Tuning a three-helix minibinder against a Streptomyces helicase-associated domain

The target is a helicase-associated domain-containing protein from Streptomyces, and the sequence used here may be only one domain of it. The binder is a minibinder of 87 residues. Structures and outcomes alike were computed by predictive models, and nothing described here was measured at the bench. Mutations were introduced in successive variants, each built on the best sequence available at that point, called the parent sequence below.

Target sequence: MLGNKPLEEPSAAPAAGRAARGRPSKAQQAFQRGLTALAQWVEREGARPVPCGHAEEIAVDGETDPVVVKLGVWISNIRARRDKLTQEQLEALRELGVERA

Starting binder sequence: MKSEEEIKEIIEEYRREVEKAEKGGEKLTISVKQKIVKKIAKKFGSLREMLKLIRRFLRSSKVSREDRRLLIMMYVVIINIENEENN

The site on the target is built mainly from two helical stretches. One runs from Gln28 to Glu45 and offers a mixed surface: Leu35 and Ala39 are nonpolar, Gln32, Thr36 and Gln40 are polar, and Glu43 is acidic. The other runs from Glu88 to Leu96 and is strongly acidic, with Glu88, Glu91 and Glu95 around Ala92 and Leu96. A loop from Ala59 to Thr64 adds Asp61 and exposed backbone.

The starting binder met this surface in three places. Thr29, Ile30 and Ser31, where a loop runs into helix 2, faced the target's Ala59, Asp61 and Thr36. Arg55, Leu58 and Arg59, around the end of helix 3, faced Glu91 and Glu95. Helix 4 lay along both target helices through Arg69, Ile72, Met73, Tyr75, Val76 and Asn80.

The first variant carried Ile79→Phe + Asn87→Gln, near the end of the binder. Ile79, on helix 4, only grazed the target's Leu35, and Asn87 had no lasting contact. Introduced into this binder, the pair was predicted to be an improvement for binding, and both mutations were carried forward. In the model, Phe79 lay against Phe31, Leu35, Glu88, Gln89 and Ala92 of the target, while Gln87 hydrogen-bonded to Gln28. Both positions gained contacts, so the benefit can't be assigned to either one.

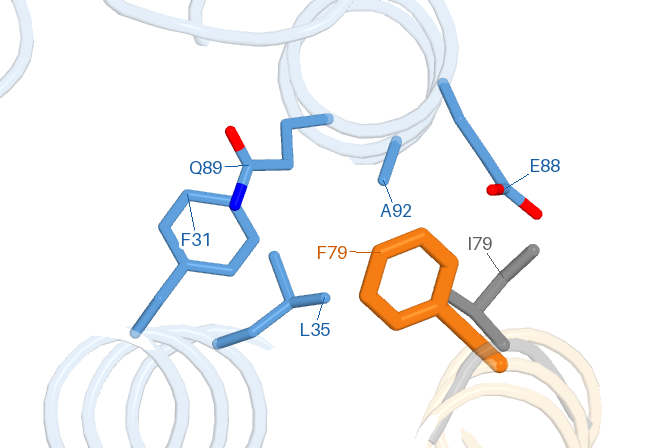
Close-up of Ile79→Phe, with the old side chain gray, the new one orange and target residues Phe31, Leu35, Glu88, Gln89 and Ala92 blue. These views use one predicted model apiece and draw its polar contacts as dashes; the text follows the consensus of the predictions, so the two can differ.

The next variant combined Met73→Phe + Asn80→Phe, both on helix 4. Met73 packed against the target's Ala39 and Gln40; Asn80 sat against Gln32 and hydrogen-bonded to Thr36. Set against the parent sequence, this variant was predicted to be a far weaker binder, and it was dropped. The model gave no reliable placement of the binder, so there are no new contacts to interpret. Phenylalanine cannot replace the side-chain hydrogen bond of Asn80, which may be part of the cost, but the two mutations were not separated.

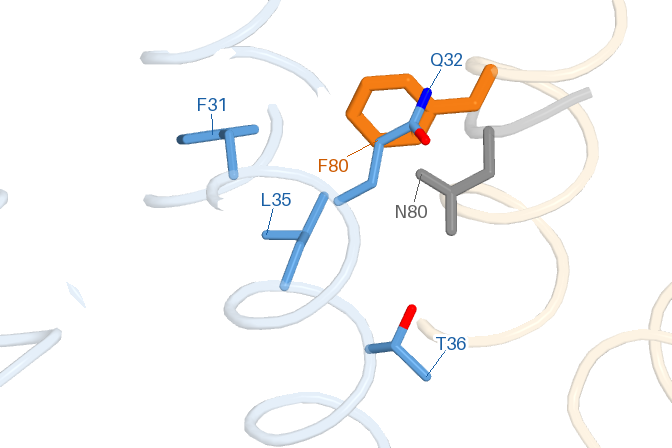
Asn80→Phe laid onto the earlier design's pose, with target residues Phe31, Gln32, Leu35 and Thr36.

Ser31→Gly was tested alone. Ser31, at the start of helix 2, touched the target's Asp61 in three ways: a hydrogen bond from its backbone, another from its side chain, and packing. The Ser31→Gly variant was predicted to gain affinity, and glycine was kept. Gly31 held on to the backbone hydrogen bond to Asp61 and gave up the rest, while the backbone of Asn83 picked up a hydrogen bond to Gln28. The contacts at position 31 shrank, so they do not explain the gain; they suggest only that the serine side chain was dispensable.

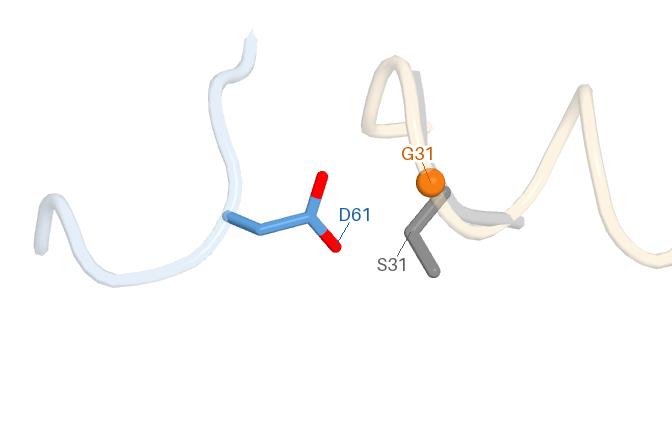
Close-up of Ser31→Gly beside target residue Asp61.

Thr29→Met + Glu84→Gln came next. Thr29, in the loop before helix 2, packed against the target's Ala59, Val60 and Asp61 and hydrogen-bonded to Asp61. Glu84, on helix 4, came only marginally close to Gln28 and Gln32. Introduced into this binder, the pair was predicted to be a setback for binding, and the parent sequence stood. Met29 still lay against Ala59 and Asp61 but lost the hydrogen bond, whereas Gln84 gained one to Gln32. Lys27 also lost a hydrogen bond to the backbone of Thr64. A likely contributor is that methionine's nonpolar side chain could not satisfy the acidic Asp61 as threonine's hydroxyl could.

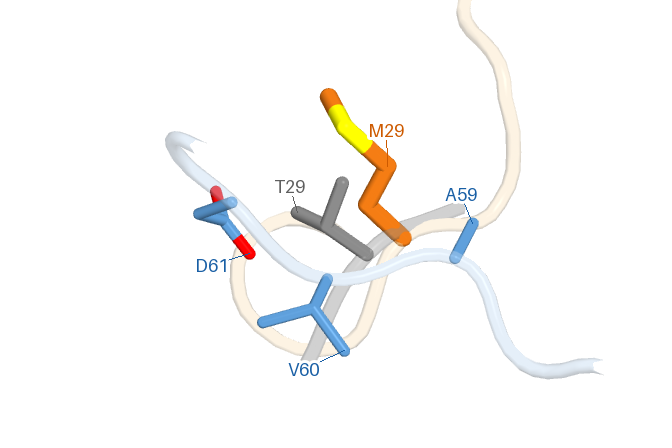
Close-up of Thr29→Met, with target residues Ala59, Val60 and Asp61.

Lys27→Arg + Glu84→Asn touched the same two regions. The side chain of Lys27, in the loop, hydrogen-bonded to the target's backbone at Glu63 and Thr64, and Glu84 was still only marginally in contact with Gln28 and Gln32. Set against the parent sequence, this variant was predicted to be a stronger binder, and both mutations were carried forward. Arg27 kept a hydrogen bond to the backbone of Glu63 alone, while Asn84 formed one with Gln32. A neutral amide may suit the polar Gln32 better than a charged carboxylate, but the change at position 27 came with it, so the credit stays shared.

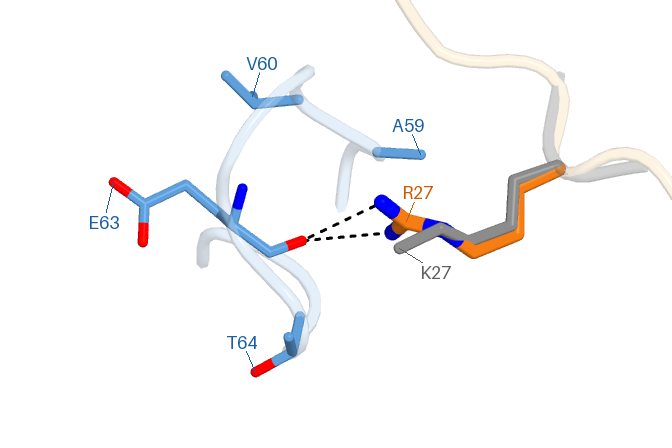
Close-up of Lys27→Arg, with target residues Ala59, Val60, Glu63 and Thr64.

In Leu28→Asp + Tyr75→Ser, one mutation fell in the loop and the other on helix 4. Leu28 made only slight contact with the target's Ala59. Tyr75 packed its ring against Ala92 and Glu95. The variant was predicted to lose affinity, and neither mutation was kept. Asp28 made the same slight contact as leucine, but Ser75 no longer reached the target, and Ile72 lost its packing on Ala39. The small serine probably left the surface around Ala92 uncovered, though a cost from the new negative charge at position 28 cannot be excluded.

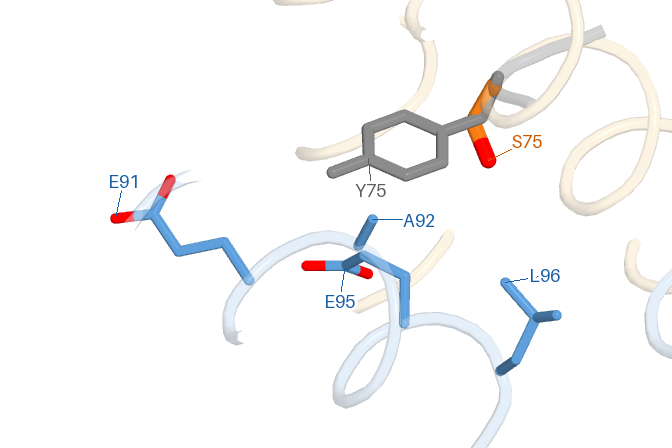
Close-up of Tyr75→Ser, with target residues Glu91, Ala92, Glu95 and Leu96.

Ile30→Gln was a single mutation in helix 2. Ile30 packed against the target's Thr36 and shared a backbone-to-backbone hydrogen bond with Ala59. Introduced into this binder, it was predicted to be a severe setback for binding, and isoleucine stayed. Yet Gln30 kept both of those contacts; the only recorded loss was the packing of Ile72 on Ala39. The contacts do not account for so large a drop. One possible reason is the cost of putting a polar side chain where a nonpolar one had been.

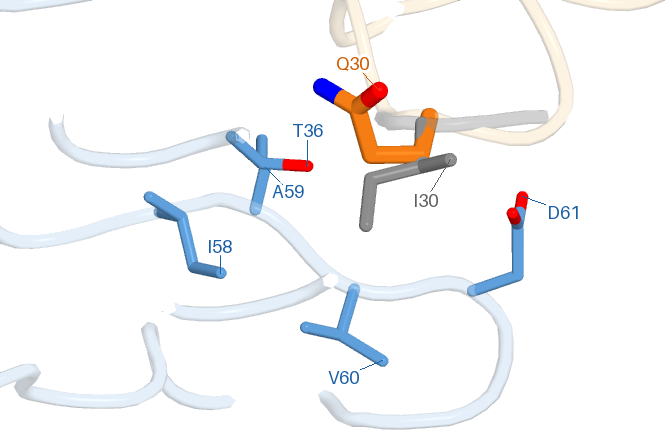
Close-up of Ile30→Gln, with target residues Thr36, Ile58, Ala59, Val60 and Asp61.

Leu58→Tyr + Arg59→Lys changed neighbors at the end of helix 3. Leu58 packed against the target's Glu95. Arg59 formed a salt bridge with that same glutamate, and its side chain hydrogen-bonded to the backbone of Arg94. Set against the parent sequence, this variant was predicted to be a weaker binder, and it was set aside. Tyr58 kept its packing and added a hydrogen bond to the backbone of Glu95, but Lys59 had no lasting contact with the target. Losing the salt bridge is the likelier cause, although the two mutations were never tested apart.

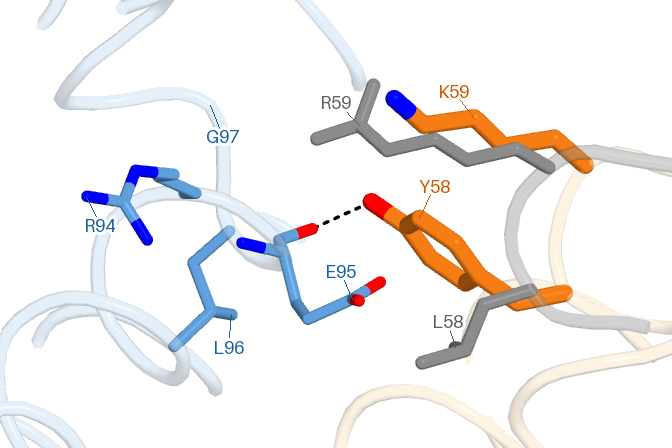
Close-up of Leu58→Tyr + Arg59→Lys, with target residues Arg94, Glu95, Leu96 and Gly97.

Arg69→Asn was made alone, near the start of helix 4, where Arg69 packed against the target's Glu43. The variant was predicted to lose affinity, so arginine was retained. Asn69 still packed against Glu43, but Ile72 lost its contacts with Ala39 and Val42. Asparagine is also uncharged, and giving up a positive charge beside an acidic residue probably hurt.

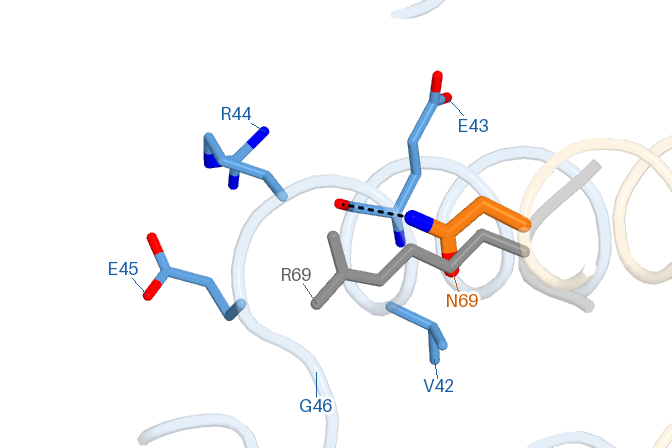
Close-up of Arg69→Asn, with target residues Val42, Glu43, Arg44, Glu45 and Gly46.

Ile30→Val + Ile72→Leu exchanged one nonpolar side chain for another at two positions. Ile30 had its packing on the target's Thr36 and its backbone hydrogen bond with Ala59; Ile72, on helix 4, packed against Ala39, Val42 and Leu96. Introduced into this binder, the pair was predicted to be an improvement for binding, and both mutations were carried forward. Val30 kept the backbone hydrogen bond but not the packing on Thr36, while Leu72 now packed against Glu95 and Leu96. The contacts moved rather than multiplied, so they give no clear reason for the gain. Both positions did stay nonpolar.

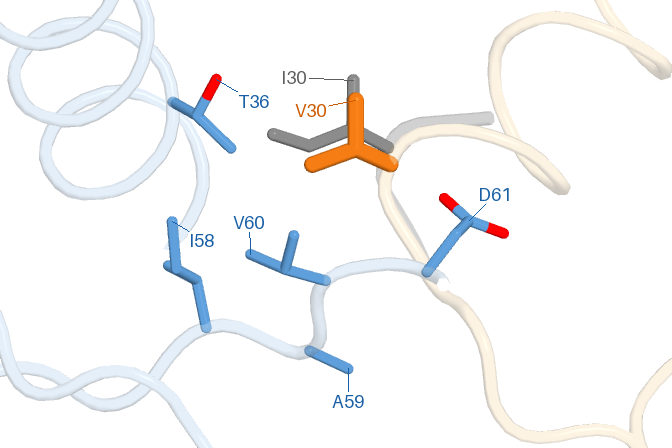
Close-up of Ile30→Val, with target residues Thr36, Ile58, Ala59, Val60 and Asp61.

Met73→Arg placed a positive charge in the middle of helix 4, where Met73 packed against the target's Ala39 and Gln40. Set against the parent sequence, this variant was predicted to be a far weaker binder, and methionine stayed. Arg73 formed a salt bridge with Glu43 but gave up the packing on Ala39 and Gln40, and Arg69 lost its contact with Gly46. The new ion pair apparently did not repay the loss of a nonpolar side chain there.

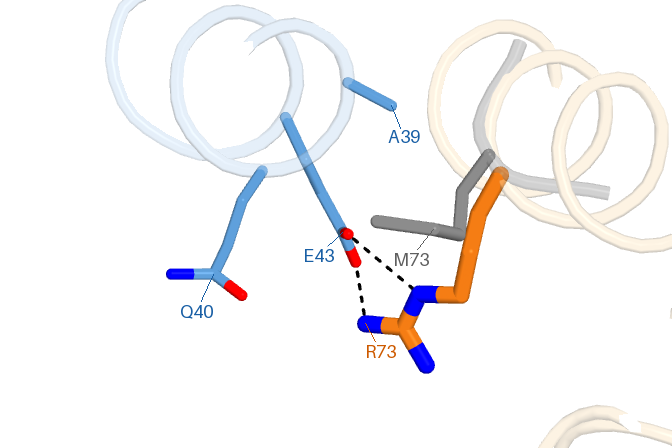
Close-up of Met73→Arg, with target residues Ala39, Gln40 and Glu43.

Val30→Gln + Met73→Arg paired helix 2 with helix 4. Val30 shared its backbone hydrogen bond with the target's Ala59, and Met73 had its usual packing on Ala39 and Gln40. The variant was predicted to lose a great deal of affinity, and the parent sequence was unchanged. Gln30 packed against Thr36 but lost the bond with Ala59; Arg73 again traded its packing for a salt bridge with Glu43. Each mutation put a polar or charged side chain in place of a nonpolar one, which fits the earlier drops at both positions.

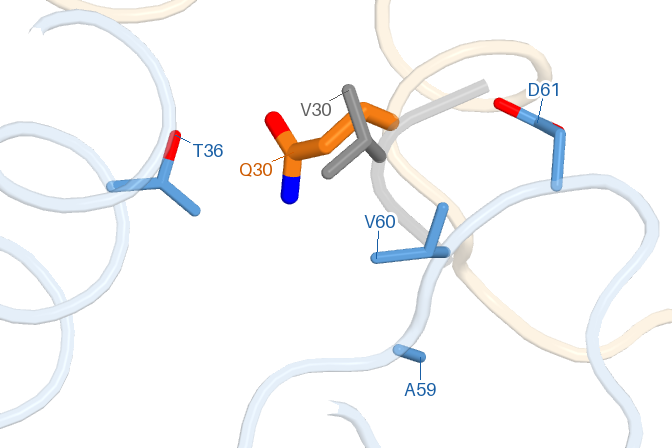
Close-up of Val30→Gln, with target residues Thr36, Ala59, Val60 and Asp61.

Lys20→Arg + Met73→Arg joined a conservative change on helix 1 to the arginine at position 73. Lys20 had no lasting contact with the target, and Met73 packed as before. Introduced into this binder, the pair was predicted to be a setback for binding, though not a severe one, and it was not kept. Arg20 made no lasting contact either, while Arg73 formed the salt bridge with Glu43 and lost the packing. The loss of methionine again looks like the main cost.

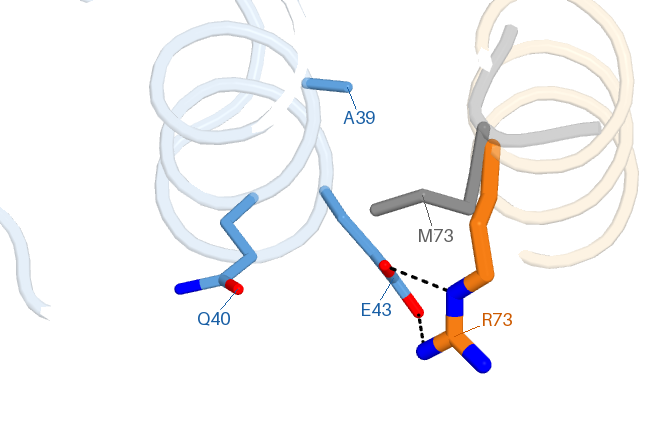
Close-up of Met73→Arg in the variant that also carried Lys20→Arg, with target residues Ala39, Gln40 and Glu43.

Phe79→Leu + Asn83→Glu returned to the far end of helix 4. Phe79 lay against the target's Phe31, Leu35, Glu88, Gln89 and Ala92, and Asn83 was only slightly in contact with Gln28 and Gln32. Set against the parent sequence, this variant was predicted to be a stronger binder, and both mutations were carried forward. Leu79 touched only Glu88, but Glu83 packed against Gln28 and hydrogen-bonded to Gln32. The new polar contact may have outweighed the lost aromatic packing, though the pair was not split.

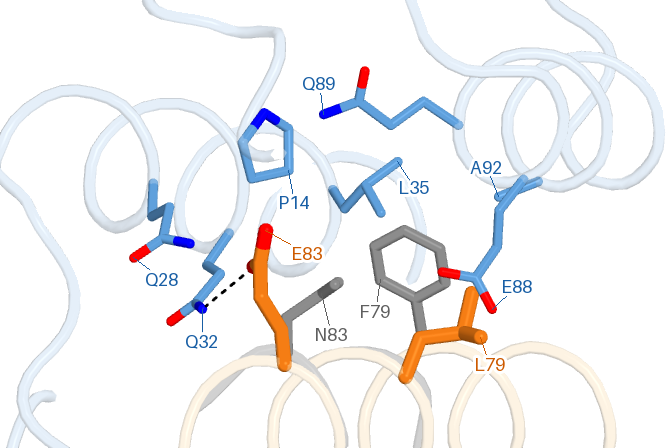
Close-up of Phe79→Leu + Asn83→Glu, with target residues including Gln28, Gln32, Leu35, Glu88 and Ala92.

Leu70→Val + Met73→Arg altered two positions on helix 4. Leu70 packed against the target's Glu43, and Met73 against Ala39 and Gln40. The variant was predicted to lose much of its affinity, and both original residues stayed. Val70, which is shorter, no longer made lasting contact, and Arg73 engaged only Glu43, by packing and a salt bridge. Packing was lost at both positions, which probably compounded the damage.

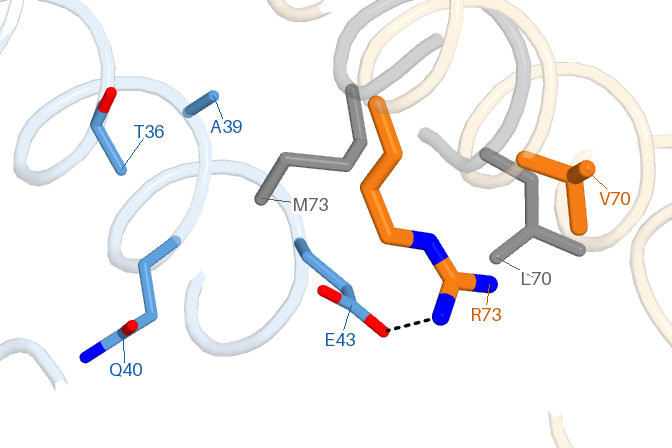
Close-up of Leu70→Val + Met73→Arg, with target residues Thr36, Ala39, Gln40 and Glu43.

Ser61→Gly + Met73→Arg combined a loop position without lasting target contact and the familiar methionine on Ala39 and Gln40. Introduced into this binder, the pair was predicted to be a severe setback for binding, and it was dropped. Gly61 made no contact, and Arg73 formed its salt bridge with Glu43. Elsewhere, Leu58 lost its packing on Glu95, Leu70 its packing on Glu43, and Glu83 its hydrogen bond to Gln32. Replacing the nonpolar methionine probably contributed, but the share due to glycine is unknown.

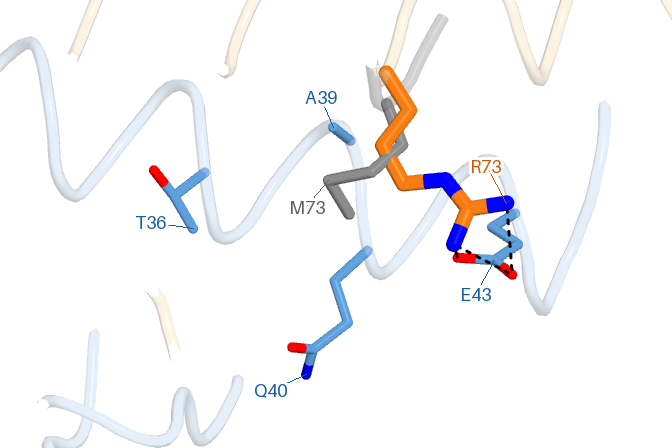
Close-up of Met73→Arg in the variant that also carried Ser61→Gly, with target residues Thr36, Ala39, Gln40 and Glu43.

Met73→Arg + Val76→Ala changed two nonpolar residues one turn apart on helix 4. Met73 packed against the target's Ala39 and Gln40, and Val76 against Leu35 and Ala39. Set against the parent sequence, this variant was predicted to be a far weaker binder, and neither mutation was kept. The model did not settle on a trustworthy arrangement, so no new contacts can be read from it. Both mutations removed nonpolar surface facing Ala39, which is a plausible reason for the drop.

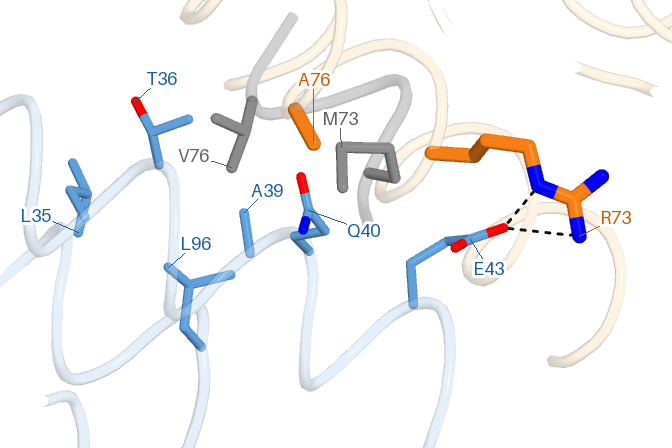
Close-up of Met73→Arg + Val76→Ala, with target residues Leu35, Thr36, Ala39, Gln40, Glu43 and Leu96.

The best design overall was therefore the parent sequence as it stood after Phe79→Leu + Asn83→Glu. Relative to the start it carries Lys27→Arg, Ile30→Val, Ser31→Gly, Ile72→Leu, Ile79→Leu, Asn83→Glu, Glu84→Asn and Asn87→Gln. It was predicted to bind far better than the starting design, with a confidently modelled interface.

Final binder sequence: MKSEEEIKEIIEEYRREVEKAEKGGERLTVGVKQKIVKKIAKKFGSLREMLKLIRRFLRSSKVSREDRRLLLMMYVVILNIEENENQ

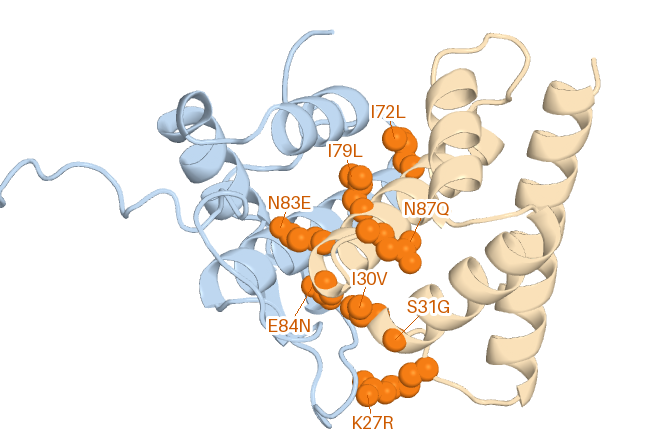
The whole final complex, with the target pale blue, the binder pale orange and the side chains that differ from the start shown as orange spheres.

For this target, the predictions favor a binder whose helix 4 presents a nonpolar face to Leu35, Ala39 and Leu96, through Leu72, Met73 and Val76. Position 73 gives the clearest warning: arginine there was unfavorable alone and in every combination, despite its salt bridge with Glu43, and phenylalanine fared badly alongside a second mutation. Tyr75, over Ala92 and Glu95, also appears worth keeping, though serine was tried there only with another change.

Around that nonpolar face, the predictions favor positive charge opposite the target's glutamates. Arg69 beside Glu43 has the best support, because its replacement was tested alone. Arg59, paired with Glu95, probably matters too, and Arg55, which bridges Glu88 and Glu91, was never varied. Toward the end of helix 4, small polar side chains suit Gln28, Gln32 and Thr36: Asn80, Glu83 and Asn84 all hydrogen-bond there in the final model, though none was tested alone. Position 79 is less settled, since phenylalanine and then leucine each arrived in a favorable pair.

At the loop and the start of helix 2, the predictions favor a nonpolar residue at position 30, where glutamine alone was very costly, and glycine at position 31, where the backbone still reaches Asp61. Thr29 is best left able to hydrogen-bond to Asp61. The general caution is that a new hydrogen bond or salt bridge does not necessarily repay the packing it displaces.